A site that mixes greasy and charged side chains poses a double problem: a partner must cover the nonpolar surface while leaving each charge with water or a suitable counterpart. The CENP-V/GFA domain-containing protein of Phellinidium pouzarii presented such a site to a 94-residue minibinder. All structures and binding effects here were computed by a structure prediction model, and are plausible guesses rather than measurements.

Target sequence: MIDFAKSVMLGTAYTNMSVHEVSVSPESLPSFMTWPEGAEIKTFTGGCHCRKFAYELEHPVLEARPPISCNCSACTQMGEIFVYAREARFRFTTGSLDETSVYEWNKKMIKRRFCPVCSSNILFTGFGLVGVNVHTFDGIDVNSLELEFIDRKNI

Starting binder: GVRMEALKLRDRFLVLFEQFKAAKTGLEKMRIAKKVAKILMKQQDLLDEHPGMSDANRAIIKEVWAYIEANEVMRMVLFEYYVHYFTPNDDDDN

This is the structural model for those sequences.
Amino acid sequence: MIDFAKSVMLGTAYTNMSVHEVSVSPESLPSFMTWPEGAEIKTFTGGCHCRKFAYELEHPVLEARPPISCNCSACTQMGEIFVYAREARFRFTTGSLDETSVYEWNKKMIKRRFCPVCSSNILFTGFGLVGVNVHTFDGIDVNSLELEFIDRKNI
Amino acid sequence: GVRMEALKLRDRFLVLFEQFKAAKTGLEKMRIAKKVAKILMKQQDLLDEHPGMSDANRAIIKEVWAYIEANEVMRMVLFEYYVHYFTPNDDDDN
């Protein structure tokens, strides 16, 4: 059996990536993975409401790479906004991936992971990448954030 | 059979892979990634329908994933596609 999630994991390649990861023009990538050259990298912390899970994420300050808001049915129904990073930038400080509950709808290509106790939507995983729900960041006023909007109608 | 279908999916993927590398905009790359995602789902169907598939036939499927694993831009675009544009309620057009 091929485990597509495991087969996409390039752990050695991800651990060798610099803080200047993916310096590719917007014309050649979707907007959410473009990290501005020289942007200040911050360690964000977060977790679920009941704190069964807590994590650290290295990501540019949100002024430099705004969180993504999308009008797709999944993002709308789950009330999620995201920042994205390579998997090596994310680690749990409490709990682990195996303890998360998983929602899969796409032949196991992407796993939406949430807390089985408090239902907090924490992150997506797949393709060696993570998408982290900014609502789960510690100490953040999500309502004051500038967001980047994705309109799926343009696809 | 299984081998013929696996080869057809791989051959179609290789054409899309060259088009993806040649595409100049993120929107063009996303449209190609949507077609690649369709191939990946058909490959998973083939694996699920034929659990006794030979190692040779599995290698044809793994070859496609080797190209994807080696191309970080494609992995990023596929990730965005599956997160934001693919939904359980849509047919193959999303």

Each mutant was made from, and compared with, the best binder so far, called the template.

## Mutant 1: position 86

Phenylalanine 86, a binder loop residue resting on the target's Trp105 and Asn106, was changed to lysine. Computed binding went up, and the mutant became the template. The binder shifted, and Lys86 made a backbone hydrogen bond to target Trp105. This spot probably had no need of a second aromatic ring.

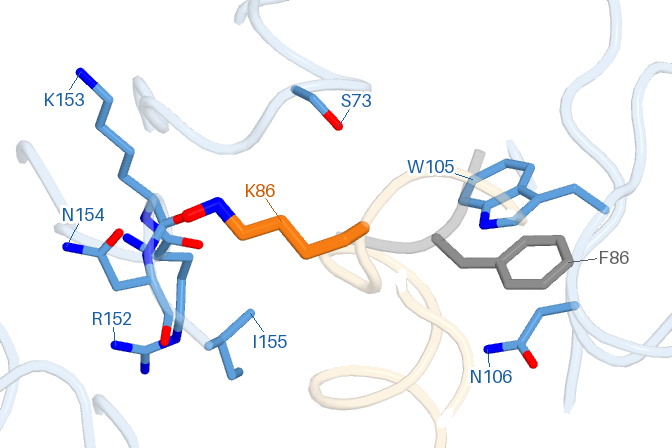
Phenylalanine 86 (gray) to lysine (orange), with target residues including Trp105 and Asn106 in blue. Dashes in these pictures mark polar contacts in a single prediction; the description keeps to bonds found in a majority of the models.

## Mutant 2: position 87

Threonine 87, which grazed target Ser73 and Trp105, was changed to serine. The mutant scored level with the template and was not kept. Serine's contacts were similarly faint, suggesting that threonine's methyl group contributed little.

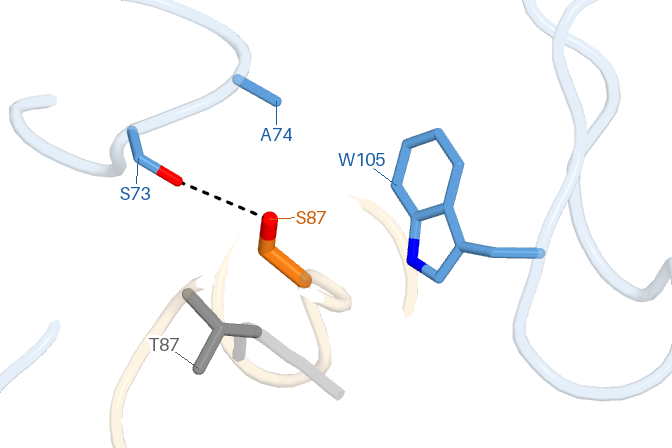
Threonine 87 to serine, beside target Ser73, Ala74 and Trp105.

## Mutant 3: positions 72 and 75

In the binder's fourth helix, glutamate 72 was changed to arginine and arginine 75 to lysine. The glutamate had formed a salt bridge with target Arg86; the arginine had lain against target Phe127 and hydrogen-bonded to its backbone. The pair was predicted to bind worse and was dropped. In a shifted pose, binder Arg72 faced a like charge and Lys75 only brushed the target. Either could have been responsible.

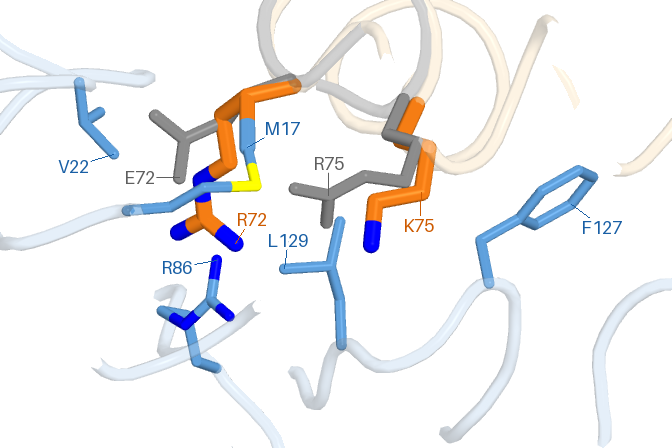
Glutamate 72 to arginine and arginine 75 to lysine near target Arg86 and Phe127, with the old binder overlaid on the new pose.

## Mutant 4: positions 80 and 91

Glutamate 80, against target Phe32, was changed to leucine, and aspartate 91, just reaching target Asn106, to threonine. Computed binding held steady, and the template stayed. Binder Leu80 added a contact with target Met33, while Thr91 had no lasting partner. The extra nonpolar contact apparently bought little.

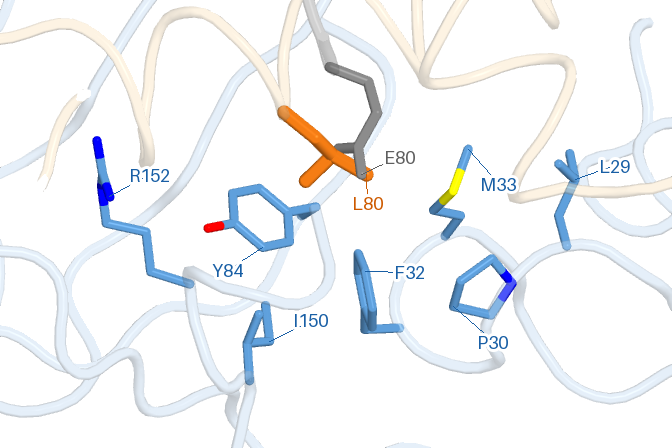
Glutamate 80 to leucine, near target Pro30, Phe32 and Met33.

## Mutant 5: position 72

Glutamate 72, the salt-bridge partner of target Arg86, was changed to arginine on its own. The mutant scored below the template and was set aside. The pose moved, and the two arginines lay close together. Replacing attraction with repulsion was the likely cost.

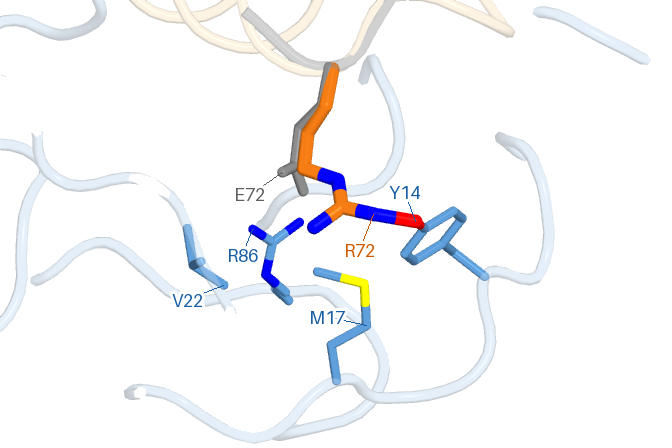
Glutamate 72 to arginine near target Val22 and Arg86, with the old binder overlaid on the new pose.

## Mutant 6: position 81

Tyrosine 81, which leaned on target Ile155, was changed to alanine. This was expected to hurt, and the tyrosine was retained. Alanine made no steady contact and the binder shifted, suggesting that the large ring had helped to seat the helix.

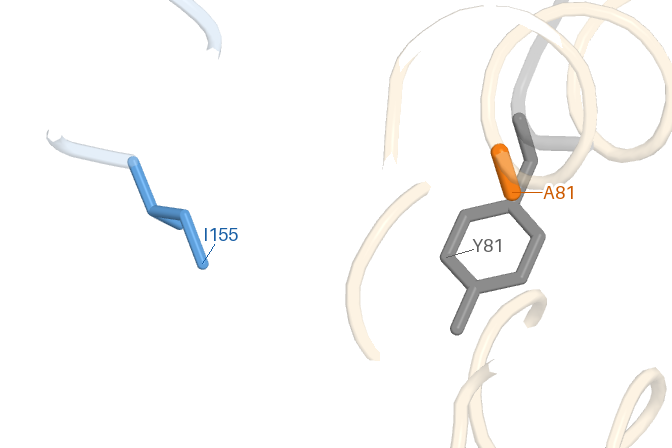
Tyrosine 81 to alanine, with target Ile155.

## Mutant 7: positions 27, 72, 75 and 80

The changes were leucine 27 to tyrosine, glutamate 72 to glutamine, arginine 75 to aspartate and glutamate 80 to tyrosine. The old residues had met target Glu27 (faintly), Arg86, Phe127 and Phe32, respectively. By the model, the mutant was far less likely to bind, and it was discarded. It could not be placed reliably on the target. Disturbing two polar links at once may have mattered, but no single change could be blamed.

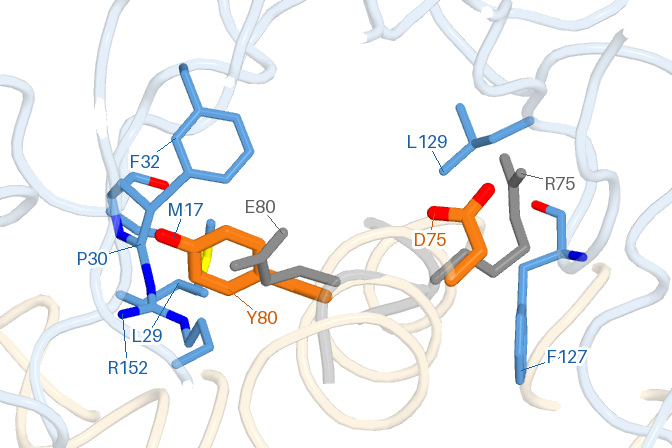
Glutamate 80 to tyrosine and arginine 75 to aspartate, superimposed on the template's pose near target Phe32 and Phe127.

## Mutant 8: positions 72, 78, 80 and 86

Glutamate 72 was changed to lysine, leucine 78 to valine, glutamate 80 to glutamine and lysine 86 to arginine. Their respective target partners had been Arg86, Phe127, Phe32 and Trp105. Computed binding went down sharply, so the template stood. No trustworthy arrangement emerged, although the positive charge at binder position 72 was a suspect, given mutant 5.

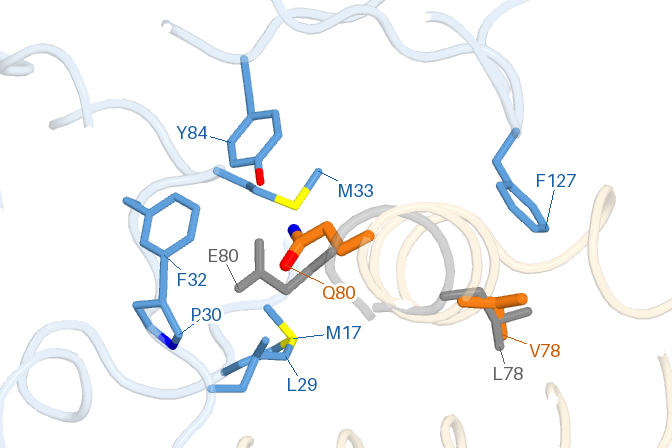
Glutamate 80 to glutamine and leucine 78 to valine, superimposed on the template's pose near target Phe32 and Phe127.

## Mutant 9: positions 26, 70, 73 and 76

This mutant combined glycine 26 to alanine, alanine 70 to phenylalanine, valine 73 to isoleucine and methionine 76 to glutamate. Only the methionine had made firm contact, with target Met33 and Leu129. The set was predicted to bind worse and was not adopted. The binder moved, gaining contacts with target Ile2 and Phe4 but losing some with Leu129, Arg86 and Phe127. The fourth helix may have been less well seated, though which change moved it was unclear.

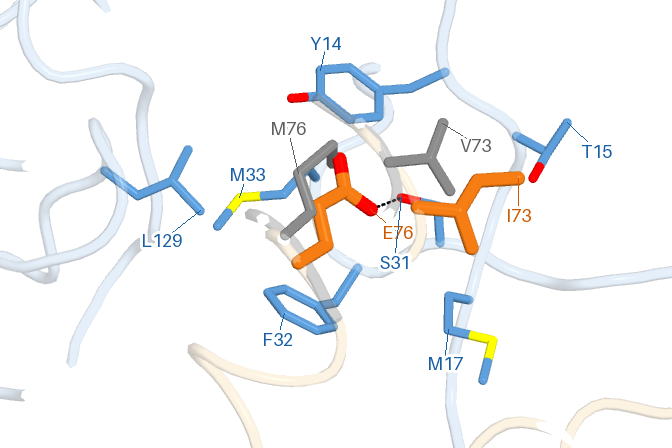
Methionine 76 to glutamate and valine 73 to isoleucine, near target Met17, Met33 and Leu129.

## Mutant 10: position 75

Arginine 75, which lay along target Phe127 and bonded to its backbone, was changed to valine. The mutant scored far below the template and was dropped. Valine scarcely reached that residue, and the shifted binder lost the salt bridge from its Asp45 to target Lys107. A short, branched side chain probably lacked both the reach and the polar tip useful here.

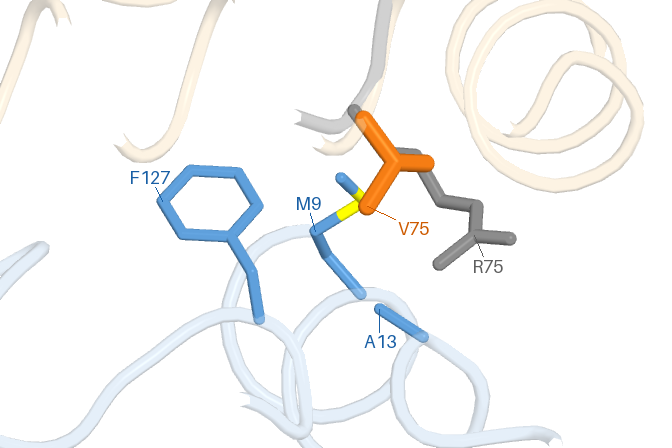
Arginine 75 to valine near target Met9, Ala13 and Phe127, with the old binder overlaid on the new pose.

## Mutant 11: positions 78, 79, 80 and 91

The changes were leucine 78 to isoleucine, phenylalanine 79 to lysine, glutamate 80 to aspartate and aspartate 91 to tyrosine. The phenylalanine had filled a target pocket whose lining included Met33, Tyr84, Ile110, Phe124, Phe127 and Leu129. The others had touched target Phe127, Phe32 and, lightly, Asn106. The combination was expected to hurt greatly and was abandoned. Its pose was too uncertain to interpret, but the cost of burying a charge in a greasy pocket was a plausible cause.

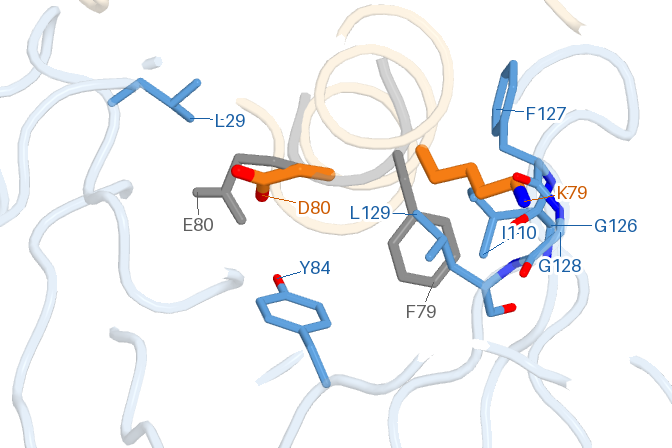
Phenylalanine 79 to lysine and glutamate 80 to aspartate, superimposed on the template's pose near target Tyr84, Ile110 and Phe127.

## Mutant 12: positions 41 and 75

Methionine 41, against target Lys107, was changed to aspartate, and arginine 75, on target Phe127, to glutamine. The mutant was predicted to bind better and became the template. Binder Asp41 stayed against the lysine, while Gln75 switched to a hydrogen bond with target Arg86. Both changes made the binder less positive near basic target residues, which may explain the gain, though neither was tested alone.

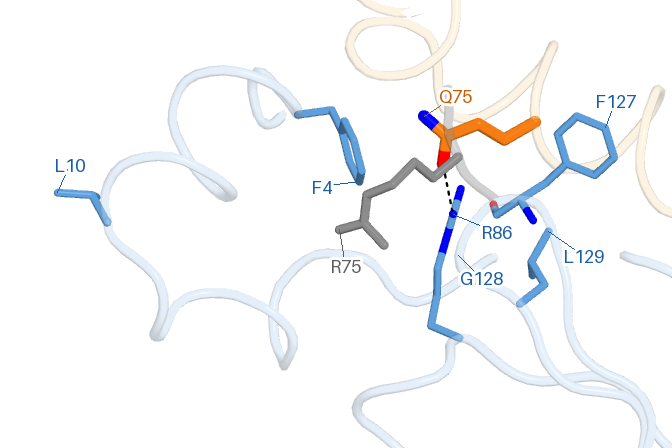
Arginine 75 to glutamine, near target Arg86, Phe127 and Leu129.

## Mutant 13: positions 43, 76, 79 and 80

Glutamine 43 was changed to leucine, methionine 76 to glutamate, phenylalanine 79 to methionine and glutamate 80 to alanine. On the target, the glutamine had lacked a steady partner, the methionine had touched Leu29, Met33 and Leu129, the phenylalanine had occupied the pocket, and the glutamate had met Pro30 and Phe32. By the model, this mutant was more likely to bind, and all four changes were carried forward.

Binder Glu76 formed a salt bridge with target Arg86 while still lying against Met33 and Leu129. The binder's Met79 took over the pocket, Ala80 touched target Phe32, and Leu43 remained out of contact. The new ion pair may have helped, but the same glutamate had appeared in mutant 9, so any benefit probably depended on its neighbours.

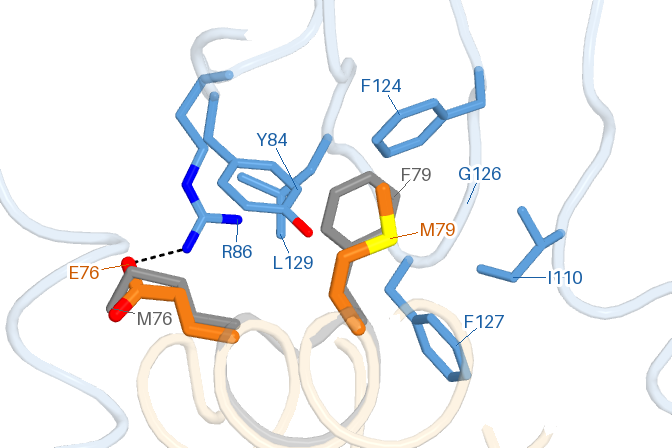
Phenylalanine 79 to methionine and methionine 76 to glutamate, among target Tyr84, Arg86, Ile110, Phe124 and Leu129.

## Mutant 14: positions 82 and 90

Tyrosine 82, nestled against target Met109, Ile110 and Phe127, was changed to tryptophan. Aspartate 90, bonded to target Ser73 and Arg152, was changed to glutamate. Computed binding went down, and neither was kept. The tryptophan preserved the old contacts and added a hydrogen bond to the backbone of target Asn106, whereas the glutamate retained only the salt bridge to Arg152. The longer acid may have spoiled a closely fitted network, although the bulkier ring could also have contributed.

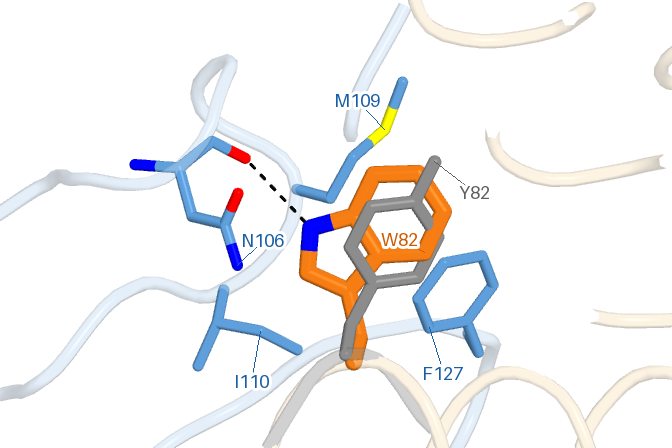
Tyrosine 82 to tryptophan near target Asn106, Met109, Ile110 and Phe127, with the old binder overlaid on the new pose.

## Mutant 15: positions 41, 75, 76 and 77

The changes were aspartate 41 to glycine, glutamine 75 to glutamate, glutamate 76 to arginine and valine 77 to leucine. The first residue had touched target Lys107, the middle two had bonded to Arg86, and the last had rested on Pro30. The mutant was predicted to bind about as well as the template, which stayed. Binder Glu75 took over the salt bridge to target Arg86, and binder Arg76, though near that like charge, paired with target Glu21. Gains and losses seemingly cancelled.

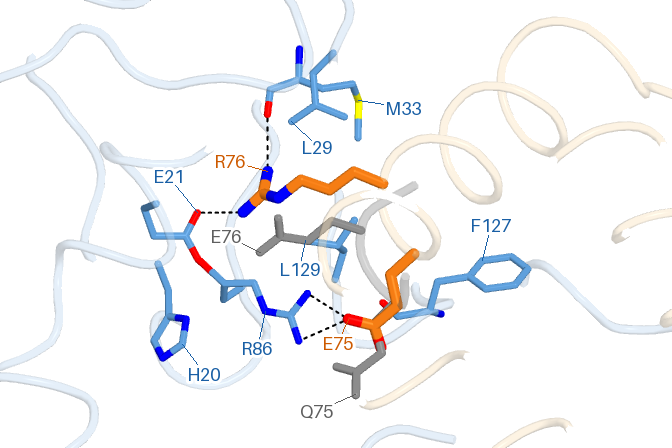
Glutamate 76 to arginine and glutamine 75 to glutamate, near target Glu21, Met33 and Arg86.

## Mutant 16: positions 44 and 88

Glutamine 44, against target Lys107, was changed to asparagine, and proline 88, against target Trp105, to aspartate. Computed binding was essentially unchanged, and the template was retained. The asparagine hydrogen-bonded to the lysine's backbone, perhaps offsetting a fainter contact with the tryptophan and the loss of hydrogen bonds from binder Asp90.

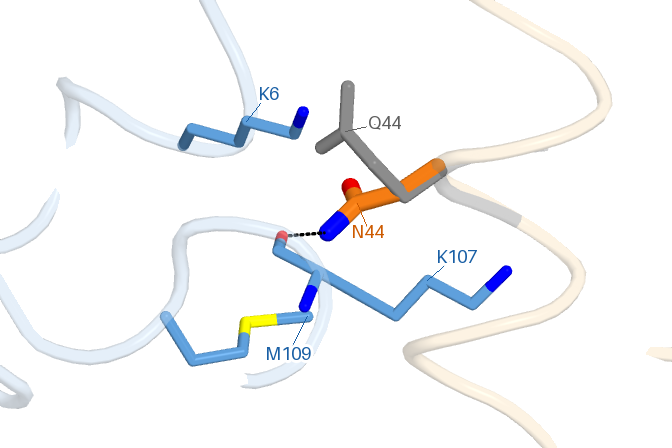
Glutamine 44 to asparagine near target Lys6, Lys107 and Met109, with the old binder overlaid on the new pose.

## What the predictions favored

Mutant 13 was the best design overall, with a confidently modelled interface and far better predicted binding than the start. It differed from the starting binder at Asp41, Leu43, Gln75, Glu76, Met79, Ala80 and Lys86.

Final binder: GVRMEALKLRDRFLVLFEQFKAAKTGLEKMRIAKKVAKILDKLQDLLDEHPGMSDANRAIIKEVWAYIEANEVMQEVLMAYYVHYKTPNDDDDN

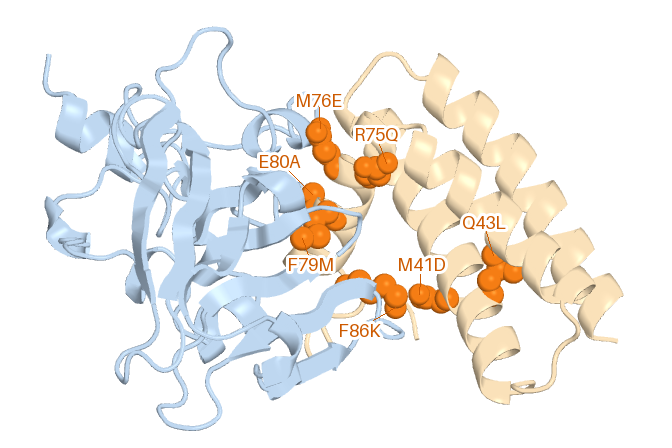
The final complex, with the target pale blue, the binder pale orange and the changed side chains as orange spheres.

The binder's fourth helix and the following loop carried most of the interface. The predictions favored a large nonpolar side chain at position 79, methionine or phenylalanine, with binder Leu78, Tyr82 and Val83 covering the surface around target Ile110, Phe124 and Phe127. Facing target Arg86, they favored glutamate at 72 and a long, polar side chain at 75, with glutamate at 76 in suitable company. Acids at binder positions 41 and 45 suited target Lys107. Tyrosine was preferred to alanine at 81 and lysine to phenylalanine at 86, while the short acid at 90 fitted target Ser73 and Arg152. Position 80 accepted glutamate, leucine or alanine.

The clearest things to avoid in the binder were a positive charge at 72, a short nonpolar residue at 75 and loss of the ring at 81. Less directly, combined changes argued against a charge at 79 and against enlarging 82 and 90 together.